# Nanobody mutations against a DUF4286 domain-containing protein

A glutamine on a helix, with a tyrosine, a glutamate and an isoleucine nearby, marked the site on the target, a DUF4286 domain-containing protein from the Bacteroidota/Chlorobiota group. All structures and effects on binding described here were computed, and none was tested experimentally.

Target sequence: MLSYNVTINVDDSVHDEWLDWMTSEHIPDVISTRCFKNYSMHRMLSPEPEEGTTYVIQYICDNVEDYERYQIEHAAILQNAHKEKFGGKFTAIRSLMEEV

Starting nanobody sequence: EVQLVESGGGLVQPGGSLRLSCAASGRISSTFTFAWFRQAPGQEREFVAGILLLSGRTLYADSVRGRFTNSRDNSKNTLYLQMNSLRAEDTAVYYCAAGGLLSGFPLYSPDDYDYWGQGTLVTVSS

Predicted structure:
Amino acid sequence: MLSYNVTINVDDSVHDEWLDWMTSEHIPDVISTRCFKNYSMHRMLSPEPEEGTTYVIQYICDNVEDYERYQIEHAAILQNAHKEKFGGKFTAIRSLMEEV
Amino acid sequence: EVQLVESGGGLVQPGGSLRLSCAASGRISSTFTFAWFRQAPGQEREFVAGILLLSGRTLYADSVRGRFTNSRDNSKNTLYLQMNSLRAEDTAVYYCAAGGLLSGFPLYSPDDYDYWGQGTLVTVSS
């Protein structure tokens, strides 16, 4: 099992709008690619960021082929949509993990 | 830290072949992408070919598809670019690059790659 994790720090000035957009539009768009079977989203409580709010979104994929298909065919468009709407107001770090 | 050293460049006639090598050393993550880029005089670096290490999947620019073959030696951390049916427009300095998954997935943009070799010159001329 592979987990594609996106850790996002979002600026206070756009937080409510970003959270609504993320949960109602962006994440559904990611899931609609059919590269991931489900997701989870958590607010990071500890450690606290120096500014903003940090969320971790975990997308679960069955295999490496689905993960790579997402990256090759969809990721750029979806990441550009995020940047177009909220650029300069968030940062993101991505990691790939496997269950042991 | 990753170090990349290219070799195999040279002068070749149109229609000829060359094989480039990229020796990689250091800590190589299974999630890296290795790629070849090239830069002709007065041009920006452009993607040529890539290998996704996790799956072994290969990618090619349209301009080289069917002529170039990208491969990796499993035991030596060495990447190869077999270049066949060379044309004058293939003249460039060829760079080996490697990148991880920190801020994005390294594919076609030079900015996606963290490590670069010094380059090897390929000249296609009669």

Numbering ran sequentially along each chain, without an antibody scheme. Initially, the binder's CDR2 lay against target helix residues V64, E68 and I72, while CDR3 met helical Y67, Q71 and I72 and strand residues R94, S95 and L96. Each candidate was made from, and compared with, the best design so far: the incumbent.

## R57→K, L101→I and F105→W

In the variant with R57→K, L101→I and F105→W, predicted recognition of the target was far poorer. Binder R57 had rested on target I72, L101 on S95 and L96, and F105 on Y67 and Q71. Reshaping these side chains together left no reliable pose, so no single mutation could be blamed.

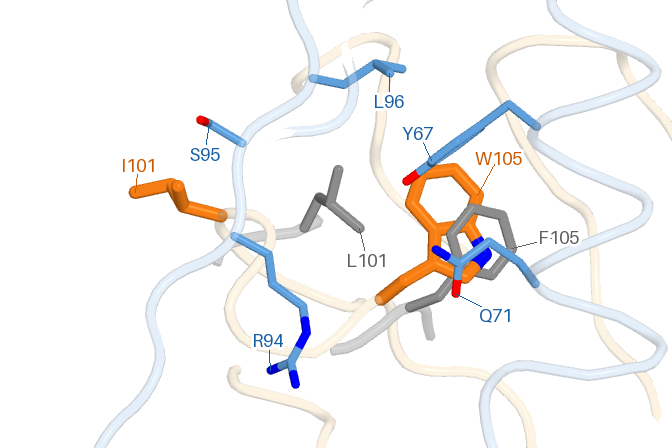
F105→W and L101→I near target Y67, Q71 and R94–L96, with old side chains gray, new ones orange and target residues blue. These views use one predicted model apiece and draw its polar contacts as dashes; some don't hold up in repeat predictions, and the text doesn't count them.

## L52→H, L54→Y and Y108→A

According to the prediction, L52→H, L54→Y and Y108→A made the binder much worse at holding the target. The CDR2 leucines had leaned on target E68 and V64, while Y108 only grazed I72. Polar rings may have fitted the helix poorly, but no dependable complex emerged to show it.

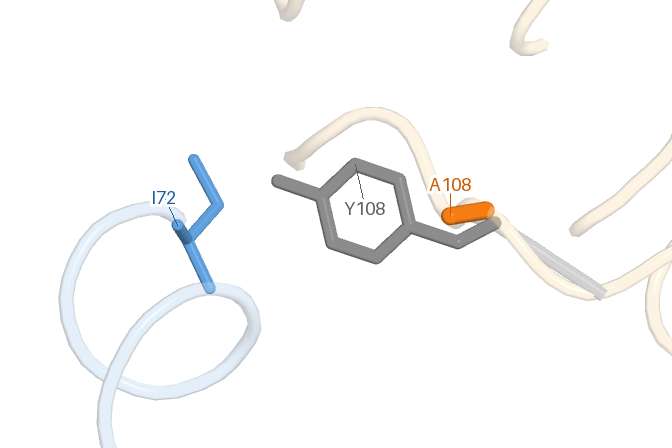
Y108→A near target I72, with the variant laid onto the earlier pose.

## L107→I on the starting design

Next came L107→I, which was predicted to hurt binding. Binder L107 had lain against target I72, and the candidate had no trustworthy pose. Isoleucine is similarly hydrophobic but branches nearer the backbone, so shape may have mattered in this loop.

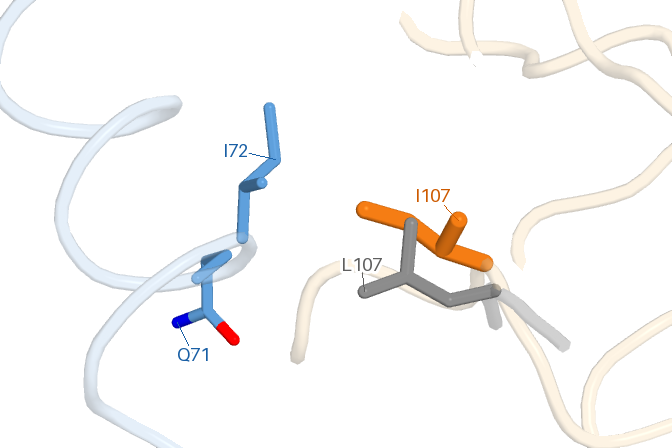
L107→I beside target Q71 and I72.

## G100→D

The G100→D variant's modelled grip was tighter than before, and it became the incumbent. Neither residue touched the target steadily, yet the pose shifted. Binder T31 reached target L96, L54 reached Y67, and the L101 backbone hydrogen-bonded to Q71. Binder L102 and S103 lost their backbone bonds to target R94, and F105 left Y67. Replacing flexible glycine may have acted indirectly, by restricting CDR3's shape.

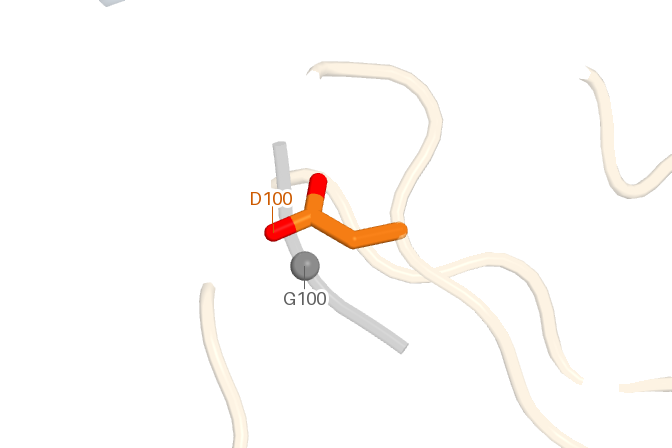
G100→D, with no target residue close enough to be drawn.

## L52→G

Under L52→G, predicted affinity fell sharply. Glycine removed the side chain that had rested on target E68, and the binder could no longer be placed with confidence. The leucine probably covered the nonpolar stem of that glutamate and may also have steadied CDR2.

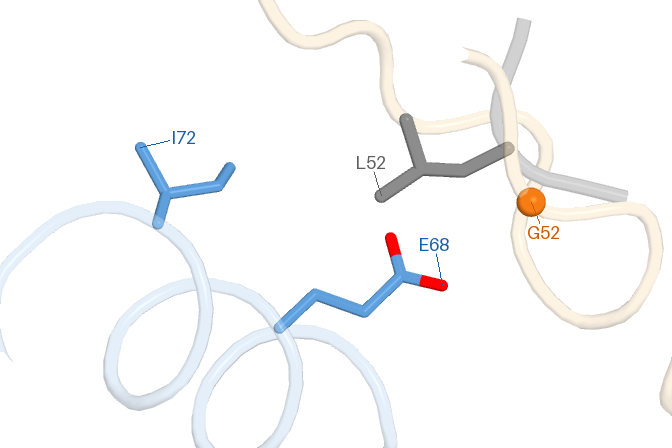
L52→G beside target E68 and I72.

## L54→M, L101→E and L102→V

With L54→M, L101→E and L102→V, modelled recognition was poorer. In a shifted pose, binder M54 kept target V64 but traded Y67 for L96. Binder E101 gave up target Q71 for hydrogen bonds to Y67 and the L96 backbone. The shorter V102 lost leucine's hold on target Y4, R94 and S95, a loss the new bonds perhaps could not offset.

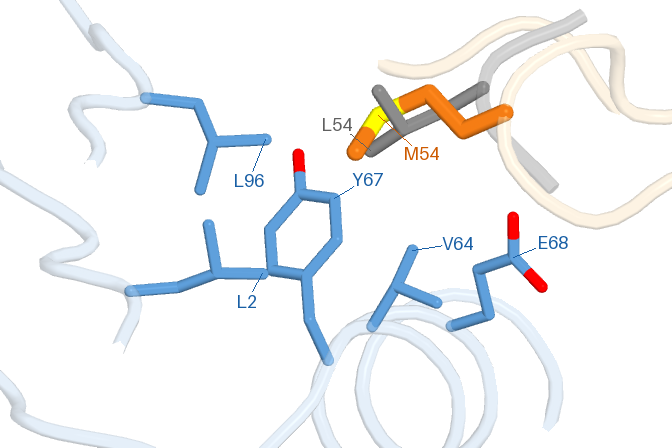
L54→M among target L2, V64, Y67, E68 and L96.

## F105→L and P106→R

The prediction had F105→L and P106→R making the binder better at holding the target, and both entered the incumbent. Binder F105 had covered target A75, A76 and Q79; L105 instead bonded backbone to backbone with Q71. Binder R106 met target A76, where proline had made no steady contact.

The binder's L102 and S103 backbones gained hydrogen bonds to target Q71 and Q79, respectively, while L101 lost its bond to Q71 but settled against E68. Binder T31 and R57 lost their contacts. Together, the mutations seemed to seat CDR3's backbone better along the helix.

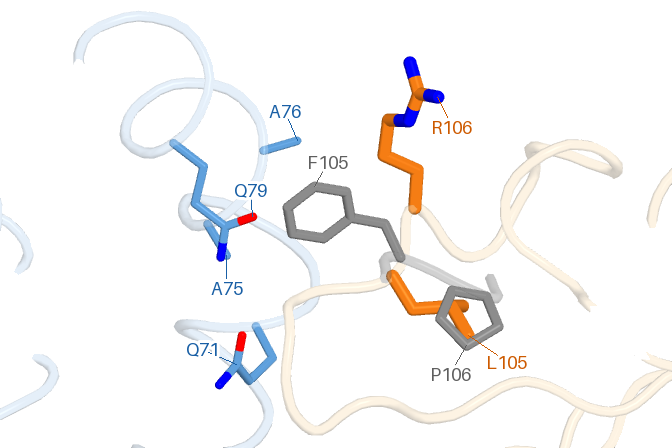
F105→L and P106→R along target Q71, A75, A76 and Q79.

## R106→P and L107→I

Then came R106→P with L107→I, which left predicted binding about the same, so the incumbent stayed. Proline touched target A76 as arginine had, suggesting that this small nonpolar surface needed no positive charge. Binder I107 pressed on target I72, which leucine had only brushed, without a net gain.

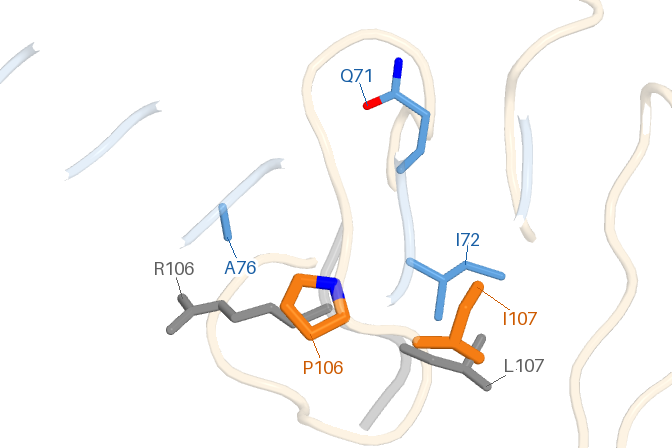
R106→P and L107→I beside target Q71, I72 and A76.

## G104→H and L105→I

With G104→H and L105→I, the computed grip was looser than before. Binder H104 covered target A75, A76 and Q79 and hydrogen-bonded to Q79. However, the backbone bonds from binder 104 and 105 to target Q71 disappeared, as did that from S103 to Q79. Added side-chain contact apparently did not replace the close backbone fit.

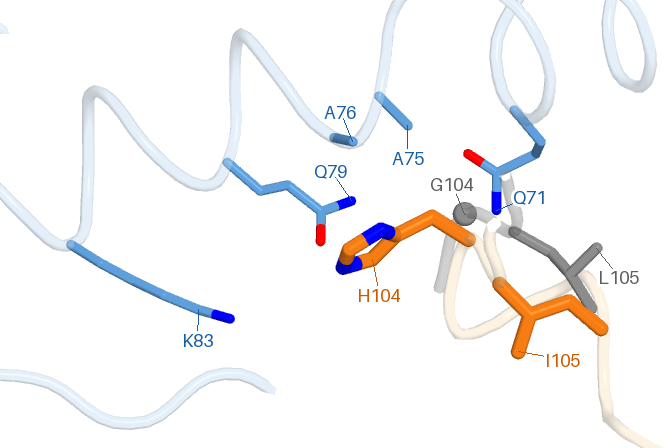
G104→H and L105→I near target Q71, A75, A76 and Q79.

## T33→A, L105→F and L107→I

Under T33→A, L105→F and L107→I, predicted affinity went down. Binder position 33 in CDR1 still made no steady contact, and 107 still only skimmed target I72. F105 grazed target Q71 without leucine's backbone bond, and binder L102 and S103 lost their bonds to Q71 and Q79. The ring was a plausible cause, though not tested alone.

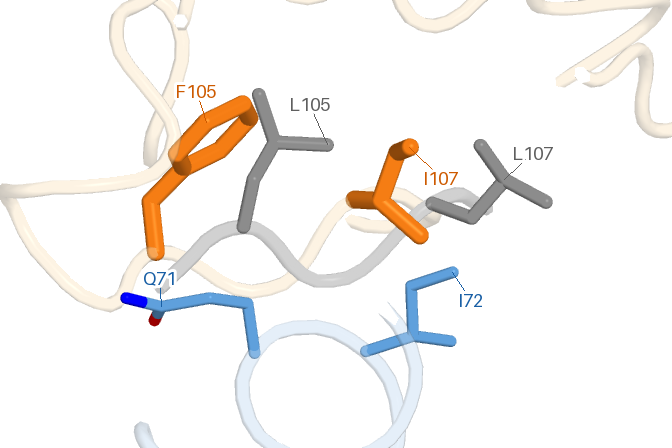
L105→F and L107→I beside target Q71 and I72.

## S103→P, G104→Y and L105→F

In the S103→P, G104→Y and L105→F variant, predicted recognition was much poorer. The backbone at binder 103 switched from target Q79 to R94, while Y104 lay on Q79 and hydrogen-bonded to N80. Binder 104 and 105 lost their bonds to target Q71, and L101 left E68 and Q71. Rigid and bulky residues probably disrupted the turn.

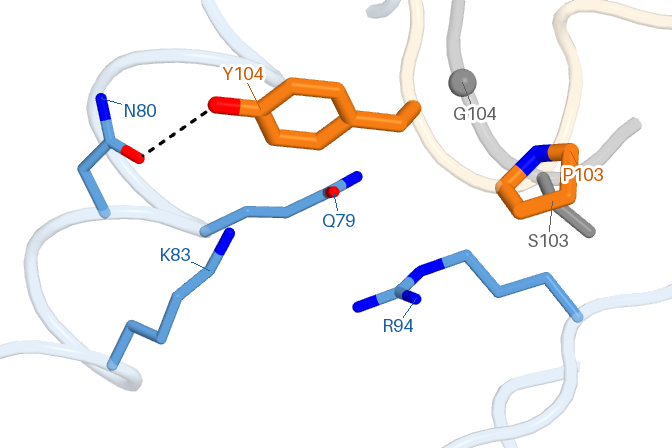
G104→Y and S103→P near target Q79, N80 and R94, with the old binder laid onto the new pose.

## S55→Y

According to the prediction, S55→Y made the binder far worse at holding the target. The serine had touched target V64 and hydrogen-bonded to E68 through both side chain and backbone. No credible pose remained. Tyrosine also carries a hydroxyl, but probably held it too far out, on a ring too large for the space.

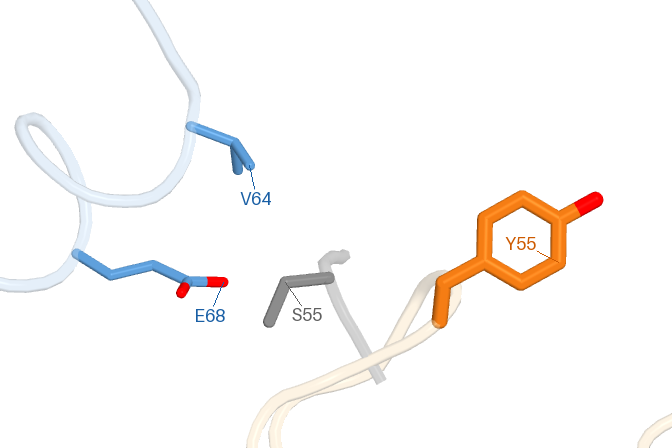
S55→Y near target V64 and E68, with the variant laid onto the earlier pose.

## L107→I alongside R106

L107→I was also tried alone on the R106 incumbent, where it was predicted to hurt binding badly. Isoleucine improved contact with target I72, but binder S55 left V64, L101 left E68, and L102 lost its bond to Q71 while picking up Y67. A local gain apparently unsettled both loops.

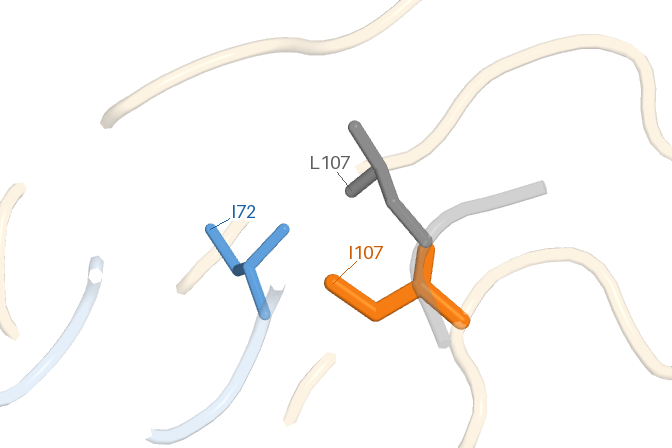
L107→I beside target I72.

## L52→K, S55→N and S103→Q

With L52→K, S55→N and S103→Q, the modelled grip was far looser than before. Binder L52 had rested on target E68 and I72, S55 had bonded to E68, and the S103 backbone to Q79. Although lysine could in principle pair with glutamate, this candidate yielded no convincing pose.

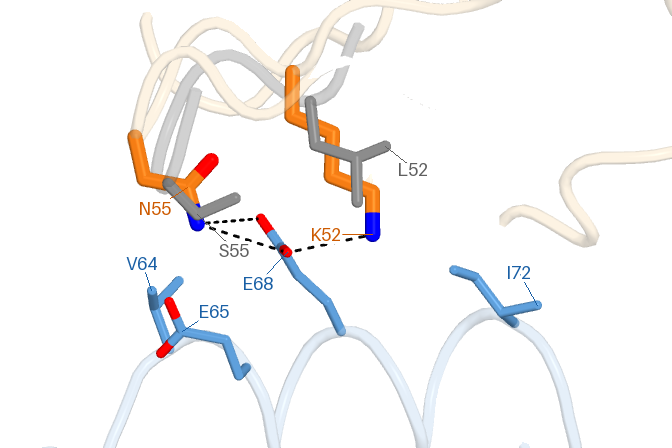
S55→N and L52→K near target V64, E65, E68 and I72.

## T33→A, R106→P and L107→I

Under T33→A, R106→P and L107→I, predicted affinity went up, and the candidate became the incumbent. Binder P106 kept contact with target A76, and I107 sat more fully against I72 than leucine had. That pair alone had been neutral, pointing to T33→A as the difference in this setting. Neither threonine nor alanine touched the target steadily, so contacts did not explain the gain.

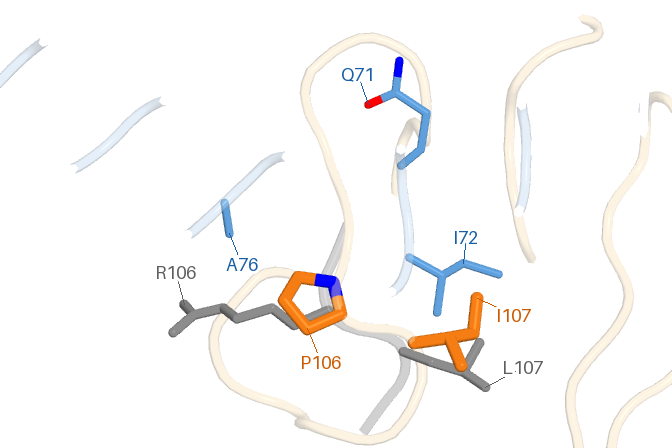
R106→P and L107→I beside target Q71, I72 and A76.

## L54→F and L102→T

In the L54→F and L102→T variant, computed recognition was far poorer. Binder F54 kept target V64 but exchanged Y67 for L2. T102 still touched target R94 and S95, but replaced packing against Y4 with a backbone hydrogen bond and lost the bond to Q71. The smaller, polar threonine may have bridged strands and helix less well.

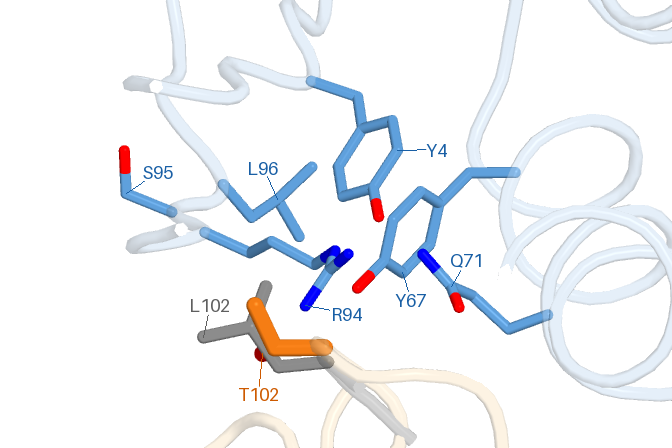
L102→T among target Y4, Y67, Q71 and R94–L96.

## P106→I

By prediction, P106→I made the binder worse at holding the target. Both residues touched target A76, so the difference seemed to lie elsewhere. Binder L52, R57 and L59 gathered on target I72, while S55, L101 and L102 lost contact with V64, E68 and Y4, respectively.

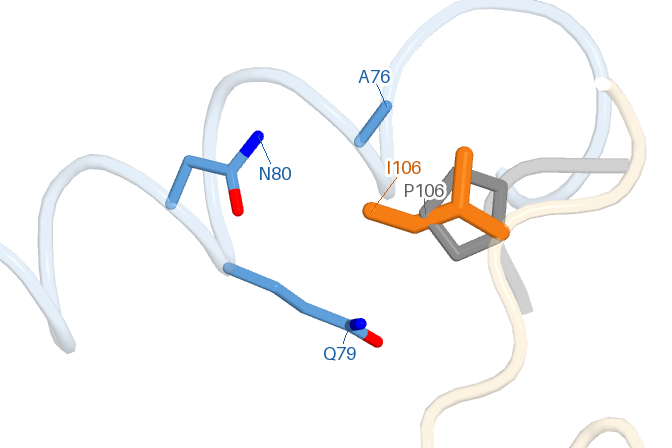
P106→I near target A76, Q79 and N80, with the old binder laid onto the new pose.

## L54→I and L101→Y

Next came L54→I with L101→Y, predicted to hurt binding severely. Binder I54 retained target V64 and Y67. Y101 kept target E68 and Q71, adding contact with Y67 and a hydrogen bond to E68. Binder S55 slipped off target V64, but the contacts hardly explained so large a drop.

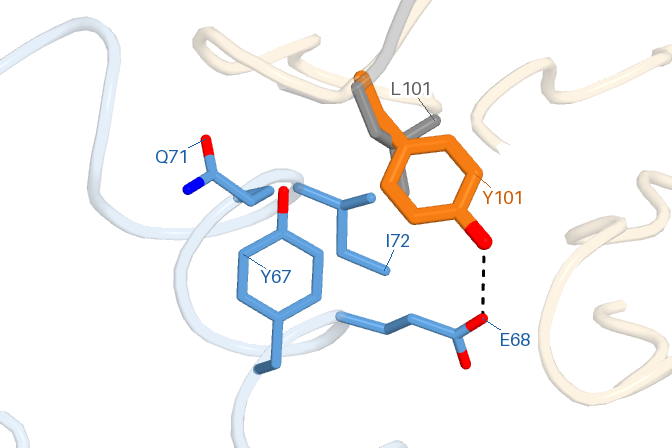
L101→Y among target Y67, E68, Q71 and I72.

## L102→Y

The L102→Y variant's predicted grip was much looser than before. Leucine had nestled against target Y4, R94 and S95 while its backbone bonded to Q71; tyrosine gave no reliable pose. Given the candidates carrying valine and threonine, this spot seemed to suit leucine's intermediate size.

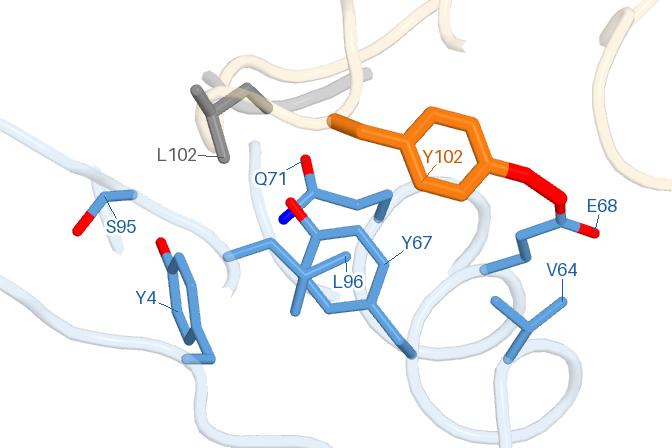
L102→Y near target Y4, Y67, Q71, S95 and L96.

## The resulting design

The best design carried T33→A, G100→D, F105→L and L107→I, with proline restored at 106. It was predicted to bind far better than the start, through a confidently modelled interface.

Final sequence: EVQLVESGGGLVQPGGSLRLSCAASGRISSTFAFAWFRQAPGQEREFVAGILLLSGRTLYADSVRGRFTNSRDNSKNTLYLQMNSLRAEDTAVYYCAAGDLLSGLPIYSPDDYDYWGQGTLVTVSS

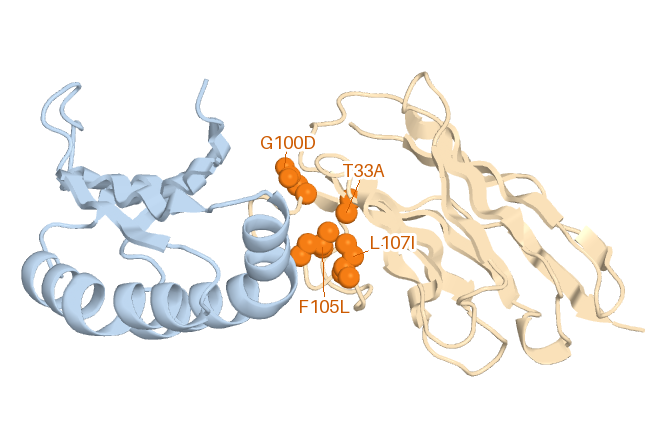
The final complex, with the target pale blue, the binder pale orange and side chains differing from the start as orange spheres.

## What the predictions favored

The predictions favored a CDR3 backbone lying close to the target helix, with binder L102, G104 and L105 hydrogen-bonding to Q71, and S103 to Q79. Leucines suited binder 101, against target E68 and Q71, and 102, against Y4, R94 and S95. Binder P106 and I107 covered target A76 and I72, though isoleucine was acceptable only alongside P106 in the remodelled loop. Binder D100 and A33 appeared to help indirectly.

In CDR2, the favored residues were leucine at 52 against target E68, leucine at 54 against V64 and Y67, and a small serine at 55 bonding to E68.

The changes to avoid were tyrosine at binder 55 or 102, glycine at 52 and isoleucine at 106. Rings at 54, 101, 104 and 105 also fared poorly, though only in combinations. Extra side-chain contacts generally did not pay when they displaced backbone bonds to target Q71.